Scientist: The target is a ferritin/DPS domain-containing protein from Actinomycetota, with this sequence: MASTTLHEPDTARLTAASTIQAILPGLVALTLDAKQAHWNVTGPGFVQLHGLTDEFAADVRTWTDRLAERAVALGTPVDARPGTVAAATGRSLPMGWLTDRGAAVELAERIDPVAELIHTSLAELESSDAVAHDAAIETLEGLEKYRWMLLAHTR

The starting design is a 64-residue minibinder: MADDKYFGKEFLKPYAEYLKQVADNTPGLSEEHKAKLRKVHEKYKDGKGTLKEAVRDAARALRS

Co-folded model of the target and the binder:
Amino acid sequence: MASTTLHEPDTARLTAASTIQAILPGLVALTLDAKQAHWNVTGPGFVQLHGLTDEFAADVRTWTDRLAERAVALGTPVDARPGTVAAATGRSLPMGWLTDRGAAVELAERIDPVAELIHTSLAELESSDAVAHDAAIETLEGLEKYRWMLLAHTR
Amino acid sequence: MADDKYFGKEFLKPYAEYLKQVADNTPGLSEEHKAKLRKVHEKYKDGKGTLKEAVRDAARALRS
Repeated sequence: MASTTLHEPDTARLTAASTIQAILPGLVALTLDAKQAHWNVTGPGFVQLHGLTDEFAADVRTWTDRLAERAVALGTPVDARPGTVAAATGRSLPMGWLTDRGAAVELAERIDPVAELIHTSLAELESSDAVAHDAAIETLEGLEKYRWMLLAHTR
Repeated sequence: MADDKYFGKEFLKPYAEYLKQVADNTPGLSEEHKAKLRKVHEKYKDGKGTLKEAVRDAARALRS
């Protein structure tokens, strides 16, 4: 008989799902920060940043949904309730108007901790669930691409 | 401090609570794995440590 009983869930699936859960609140917070910048950006680069931040928010939402749905498909519910996301209140964008350069810098800086967490999670996902691993790589690639595009506005 | 530079500390307590929920509510999970996840919850429930450490500890708990 294999190492698991017929009634115990596959612990690799639980590992993948719980690893995904660690990533989700930061992605939701990042989506909210992207929209905050989208609404409050000003300056000569307004049109460019207004559009870029909106596209970023939409893409993060898509990646977040893919990751969350994978965790659920692996058999474990996810937690992205407002209270869970609000626990990171110290990382929110500054309140008020943002210059185009300021919006770009503030958002790019907030991408970094999320991208790092995903990066350090890749080994656990690779060994536990290939689909979750692929979804995390897609998310990481996209975060790094937007980071590069945002920082291009600061030169 | 590393915790202040990275937002991992802020999400650590909710993550620890999440692990307790998994331990308590996953149908068919062995008593051994429930106990190991509860130990990870106890270790991080007060916000001491990092999110990266909690993720690794949870994976280790489930791997055994």

Where does it sit?

Colleague: Across several target helices and their neighbouring loops. All the structures and outcomes here are computed rather than measured, so real binding may differ.

Scientist: In the first round, can the H33F and A59S variant out-bind the starting design?

Colleague: No, it is predicted to fall short. In binder helix 2, phenylalanine still touches target T11 but cannot replace histidine's hydrogen bond to target E8, and binder S30 loses a bond to E8 too. In helix 3, S59 adds one to target E124. The losses may outweigh that gain, though neither mutation is isolated.

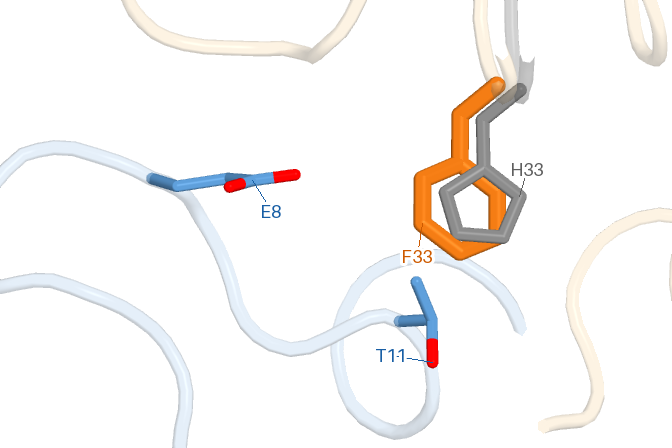
H33F beside target E8 and T11, with the old side chain gray, the new one orange and target residues blue. Throughout, dashed lines are the polar contacts of just the one model drawn; the text goes by what most predictions agree on, which may be fewer bonds.

Scientist: How do E10D and Y18V look for binding?

Colleague: Very poor; predicted binding deteriorates sharply. In the starting helix 1, E10 rests on target A88, while Y18 lies against target S18 and Q21 and hydrogen-bonds to the backbone of target P77. Valine lacks that reach and hydroxyl, a plausible cause, but the variant cannot be placed reliably.

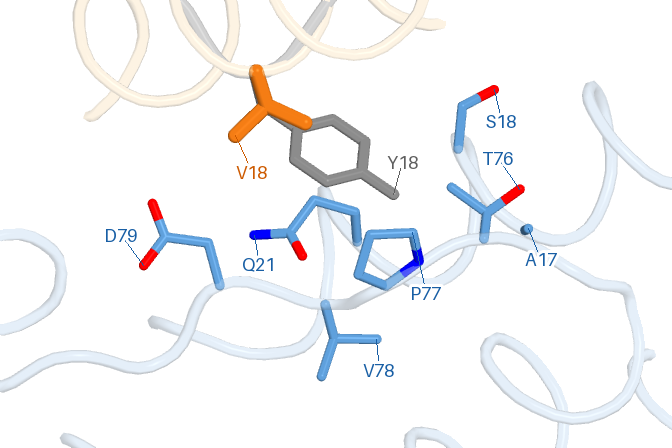
Y18V laid onto the earlier design's pose, near target S18, Q21 and P77.

Scientist: Do L29R and L62V make this a better binder?

Colleague: No, a much worse one in the prediction. Both leucines, in a loop and helix 3 respectively, cover target L14, and L62 also meets target T11 and T15. Adding charge and shortening a side chain may spoil this hydrophobic patch, although no dependable pose emerges.

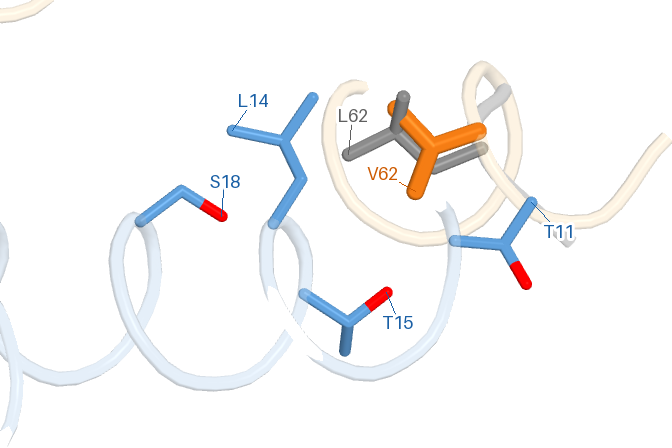
L62V with target T11, L14, T15 and S18.

Scientist: What happens to binding with Q21W in the binder?

Colleague: It likely goes up, by the prediction, and this becomes the current lead. The helix 1 glutamine has no stable partner, whereas tryptophan lies against target P77, and proline rings suit aromatic faces. Elsewhere, binder K5 gains a backbone hydrogen bond with target R91, and binder Y6 bonds to target E109.

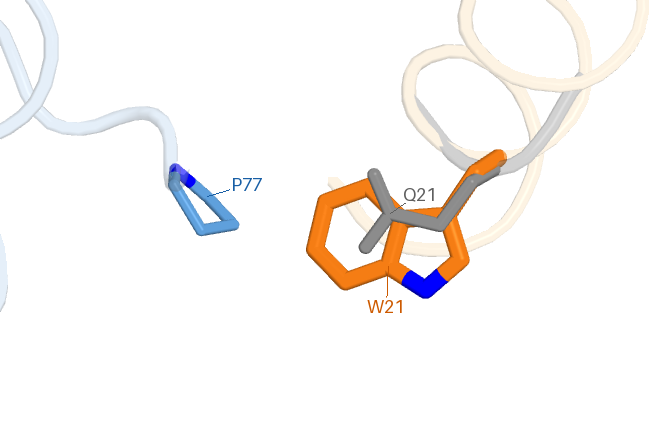
Q21W with target P77.

Scientist: Is the current lead improved by E10D and L51F?

Colleague: It appears not; modelled binding worsens. The shorter aspartate nearly loses target A87, while F51 in helix 3 meets target A22 and L117 just as leucine does. Binder K5 and Y6 also lose contacts, and either mutation could be responsible.

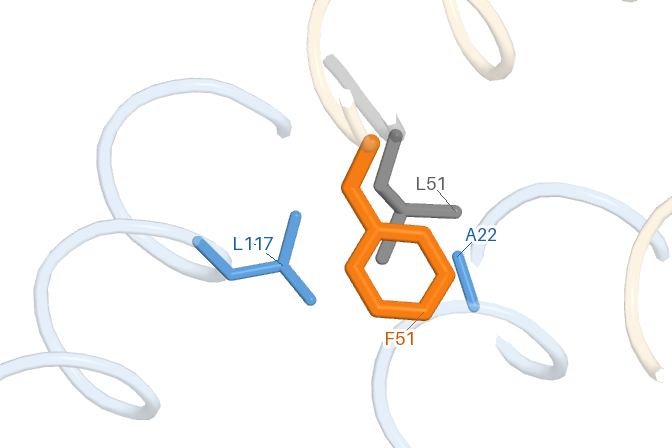
L51F with target A22 and L117.

Scientist: Can the F7L variant out-bind the current lead?

Colleague: No, it is expected to fall short. Either side chain at this loop position touches target P113 and L117, but binder K5 and Y6 lose their bonds to target R91 and E109. The larger ring may help position the loop.

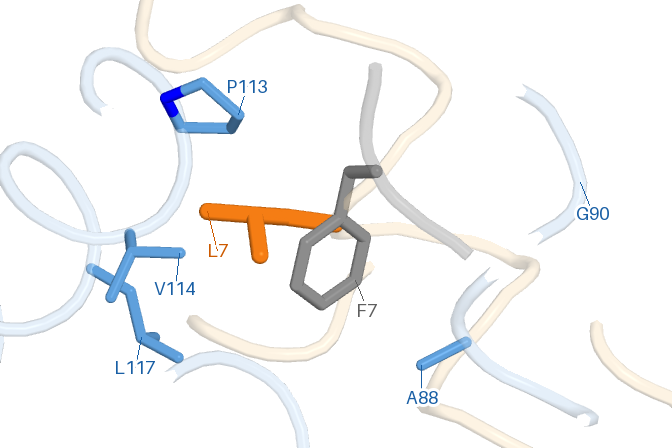
F7L with target P113, V114 and L117.

Scientist: How do K5R and W21N look for binding?

Colleague: Poor; computed binding deteriorates. Binder R5 only grazes target G90 and R91, without lysine's backbone bond, and N21 gives up target P77. Losing the ring probably matters, given its earlier benefit.

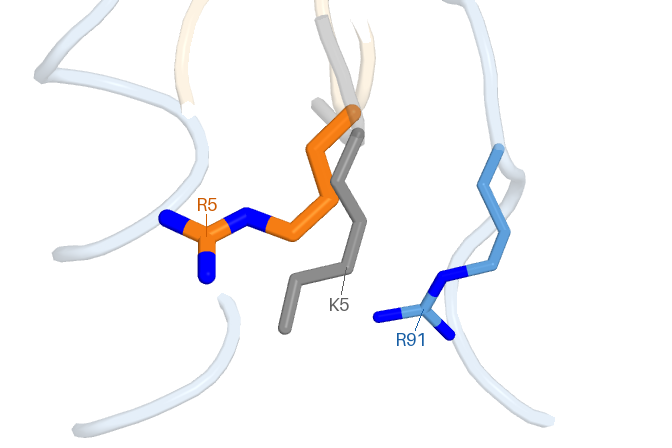
K5R with target R91.

Scientist: Does D3P make this a better binder?

Colleague: No, it is predicted to be a worse one. The loop aspartate brushes target P113, while proline finds no lasting contact. Binder K5, Y6 and G8 lose hydrogen bonds, perhaps because proline restricts the loop's shape.

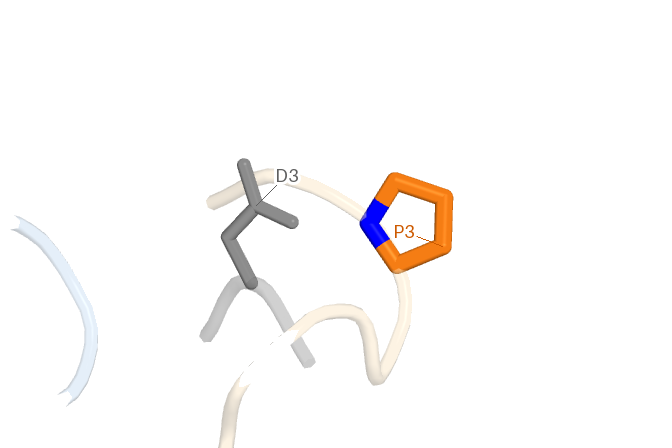
D3P, with the old binder laid onto the new pose and no target residue close enough to draw.

Scientist: What happens to binding in the Y18E variant?

Colleague: It is expected to drop steeply. Tyrosine rests on target Q21 and bonds to the backbone of target P77. Glutamate has no ring and cannot ordinarily donate that bond, which may explain why no reliable pose appears.

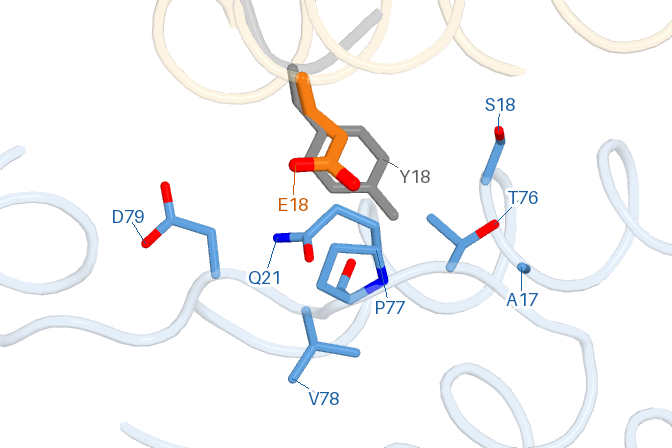
Y18E with target Q21, P77 and D79.

Scientist: Is the binder improved by Y18W?

Colleague: It appears not; predicted binding worsens. Tryptophan keeps the bond to target P77, adds one to target Q21, and also touches target S18 and T76. These contacts don't explain the decline, though an aromatic replacement fares better than glutamate.

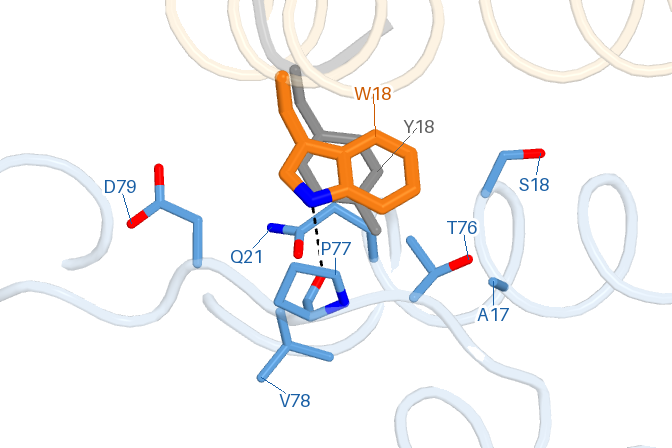
Y18W with target S18, Q21, T76 and P77.

Scientist: Can the Y6P and W21R variant out-bind the current lead?

Colleague: No, it falls far short in the prediction. Proline loses the loop tyrosine's contacts with target E109 and R110. Arginine trades packing on target P77 for a position near the similarly positive target R81. Lost contact and repulsion could both contribute.

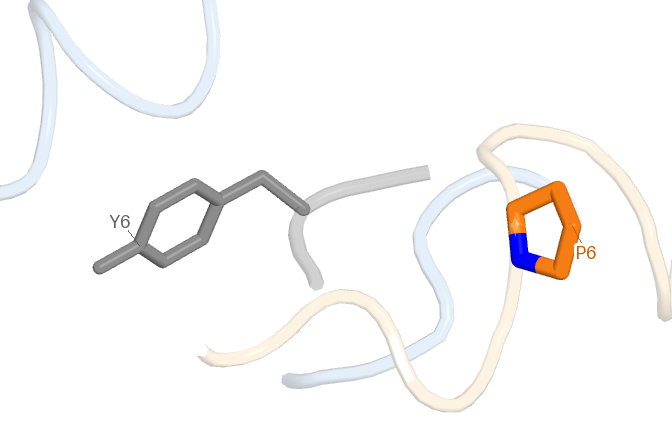
Y6P, with the old binder laid onto the new pose and no target residue near enough to show.

Scientist: How do D3E and P14A look for binding?

Colleague: Promising: modelled binding improves, and both join the current lead. Binder D3 skims target P113, and binder P14 skims target T84 and A87, while neither replacement holds a contact. Binder K5 and Y6 even lose their bonds to target R91 and E109, so contacts don't account for the gain. Alanine may suit helix 1 better than proline, but its effect isn't isolated.

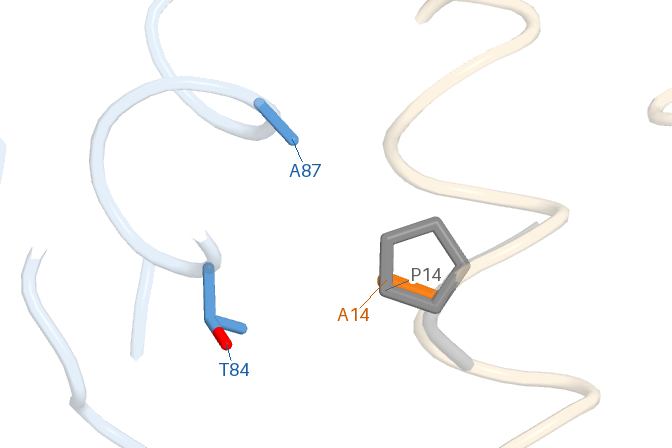
P14A with target T84 and A87.

Scientist: Does S30P make this a better binder?

Colleague: No, a worse one, as modelled. This loop serine hydrogen-bonds to target E8 through both backbone and side chain. Proline has neither an amide hydrogen nor a hydroxyl to offer the carboxylate, and binder H33 loses its bond to E8 as well, which probably adds to the cost.

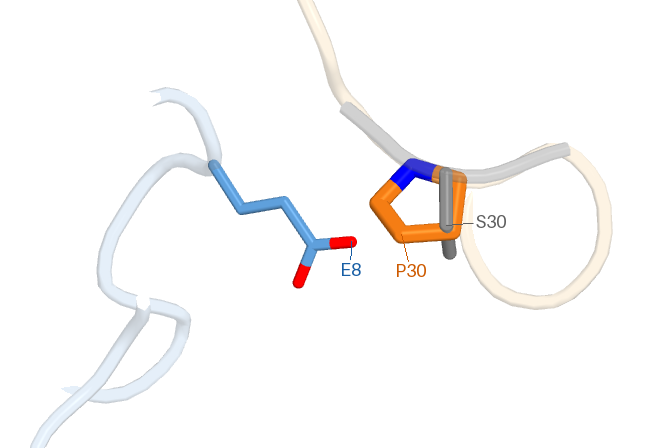
S30P with target E8.

Scientist: What happens to binding in the R56K variant?

Colleague: It is predicted to stay about the same, so the current lead keeps arginine. Both side chains at this helix 3 position are positive and only graze target E124, so there is presumably little to gain or lose.

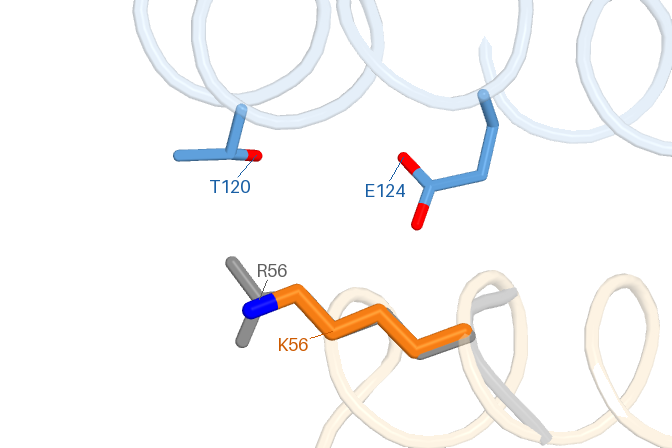
R56K with target T120 and E124.

Scientist: Is the binder improved by E3L and K5R?

Colleague: It appears so in the prediction, and both are carried forward. Binder E3 has no stable partner, but L3 nestles against target E116 and L117, with a backbone hydrogen bond to E116. Binder F7 also gains target A88. Swapping an acid for a hydrophobic side chain plausibly suits a surface of glutamate and leucine. Position 5 holds no contact before or after, though this round cannot separate the mutations.

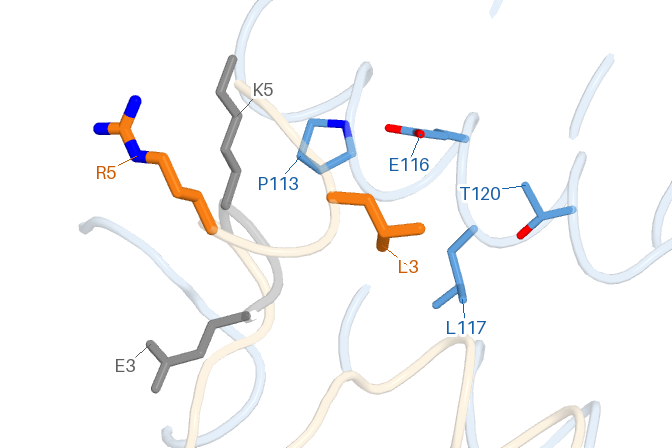
E3L and K5R near target P113, E116, L117 and T120, with the old binder laid onto the new pose.

Scientist: On this background, can F7L out-bind the current lead?

Colleague: No, it is predicted to fall far short. Phenylalanine now spans target A88, P113, V114 and L117, whereas leucine scarcely reaches L117. Binder L3 and Y6 lose contacts too. The penalty is larger than before, suggesting the loop now depends more on this ring.

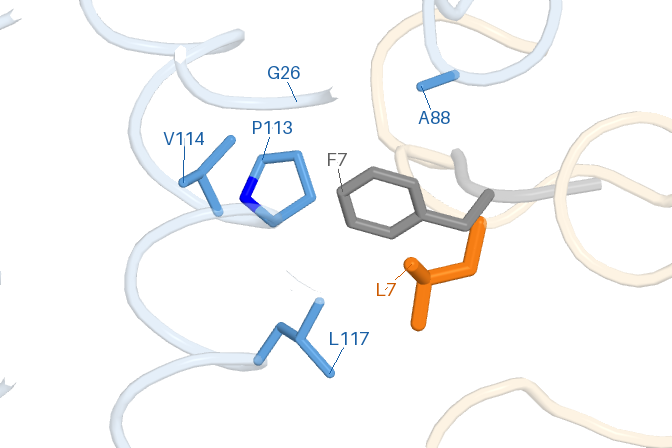
F7L with target A88, P113, V114 and L117.

Scientist: How do Y6R and P27G look for binding?

Colleague: Poor; expected binding deteriorates. Binder Y6 touches and hydrogen-bonds to target T89 and G90, and also meets target P113. Arginine keeps only P113, and binder L3 comes away from target E116 and L117. Loop position 27 just brushes target P9 either way. The lost tyrosine is a likely cause, though glycine's flexibility could contribute.

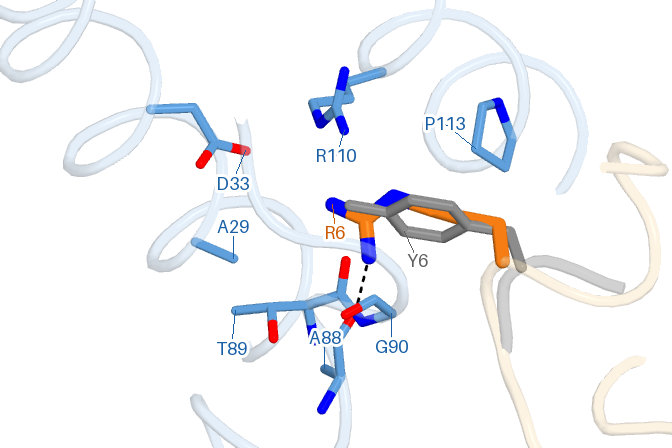
Y6R with target T89, G90 and P113.

Scientist: Does L51E make this a better binder?

Colleague: No, it is computed to be a worse one. Leucine sits against target L117, which glutamate hardly touches, and binder L3 and Y6 lose some contacts. A charge probably suits this hydrophobic spot poorly.

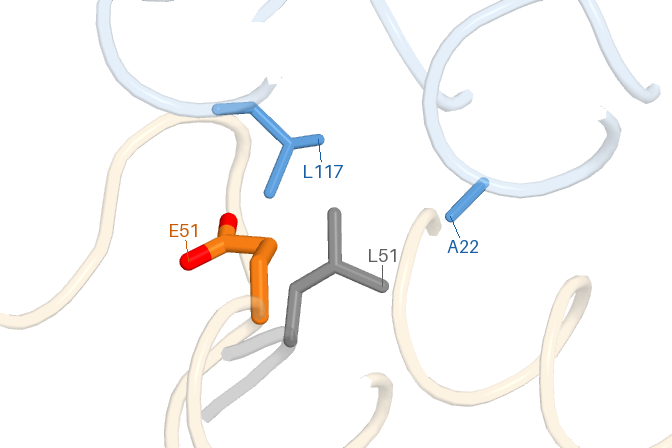
L51E with target A22 and L117.

Scientist: Which design is best overall?

Colleague: The one carrying D3L, K5R, P14A and Q21W, which is predicted to bind far better than the start: MALDRYFGKEFLKAYAEYLKWVADNTPGLSEEHKAKLRKVHEKYKDGKGTLKEAVRDAARALRS

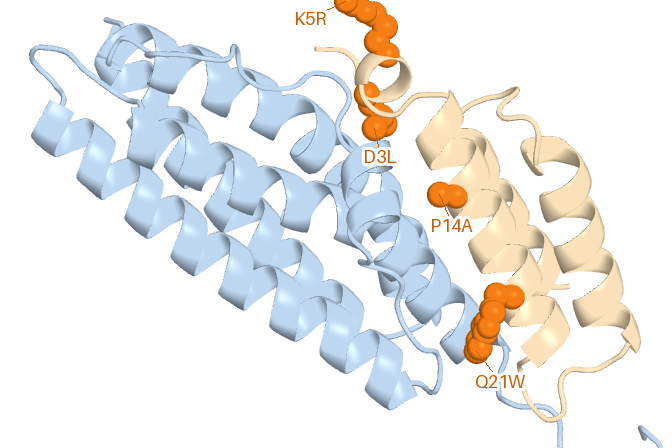
The final complex, with the target pale blue, the binder pale orange and side chains that differ from the start as orange spheres.

Scientist: So what does this target want from a binder?

Colleague: In the binder's opening loop, the predictions favor phenylalanine at 7 against target A88, P113, V114 and L117. Paired mutations also support leucine at 3 by target E116 and L117, and tyrosine at 6 by target T89 and G90. In helix 1, they favor tyrosine at 18 and tryptophan at 21 around target P77.

Target E8 appears to want hydrogen-bond donors, supplied by binder S30 and H33. Leucine suits binder position 51 against target L117, and probably 29 and 62, though those change only together.

The predictions argue against acids at binder positions 18 and 51, leucine at 7, and proline at 3 or 30. With less certainty, they also disfavor proline at 6 and a positive charge at 21 beside target R81.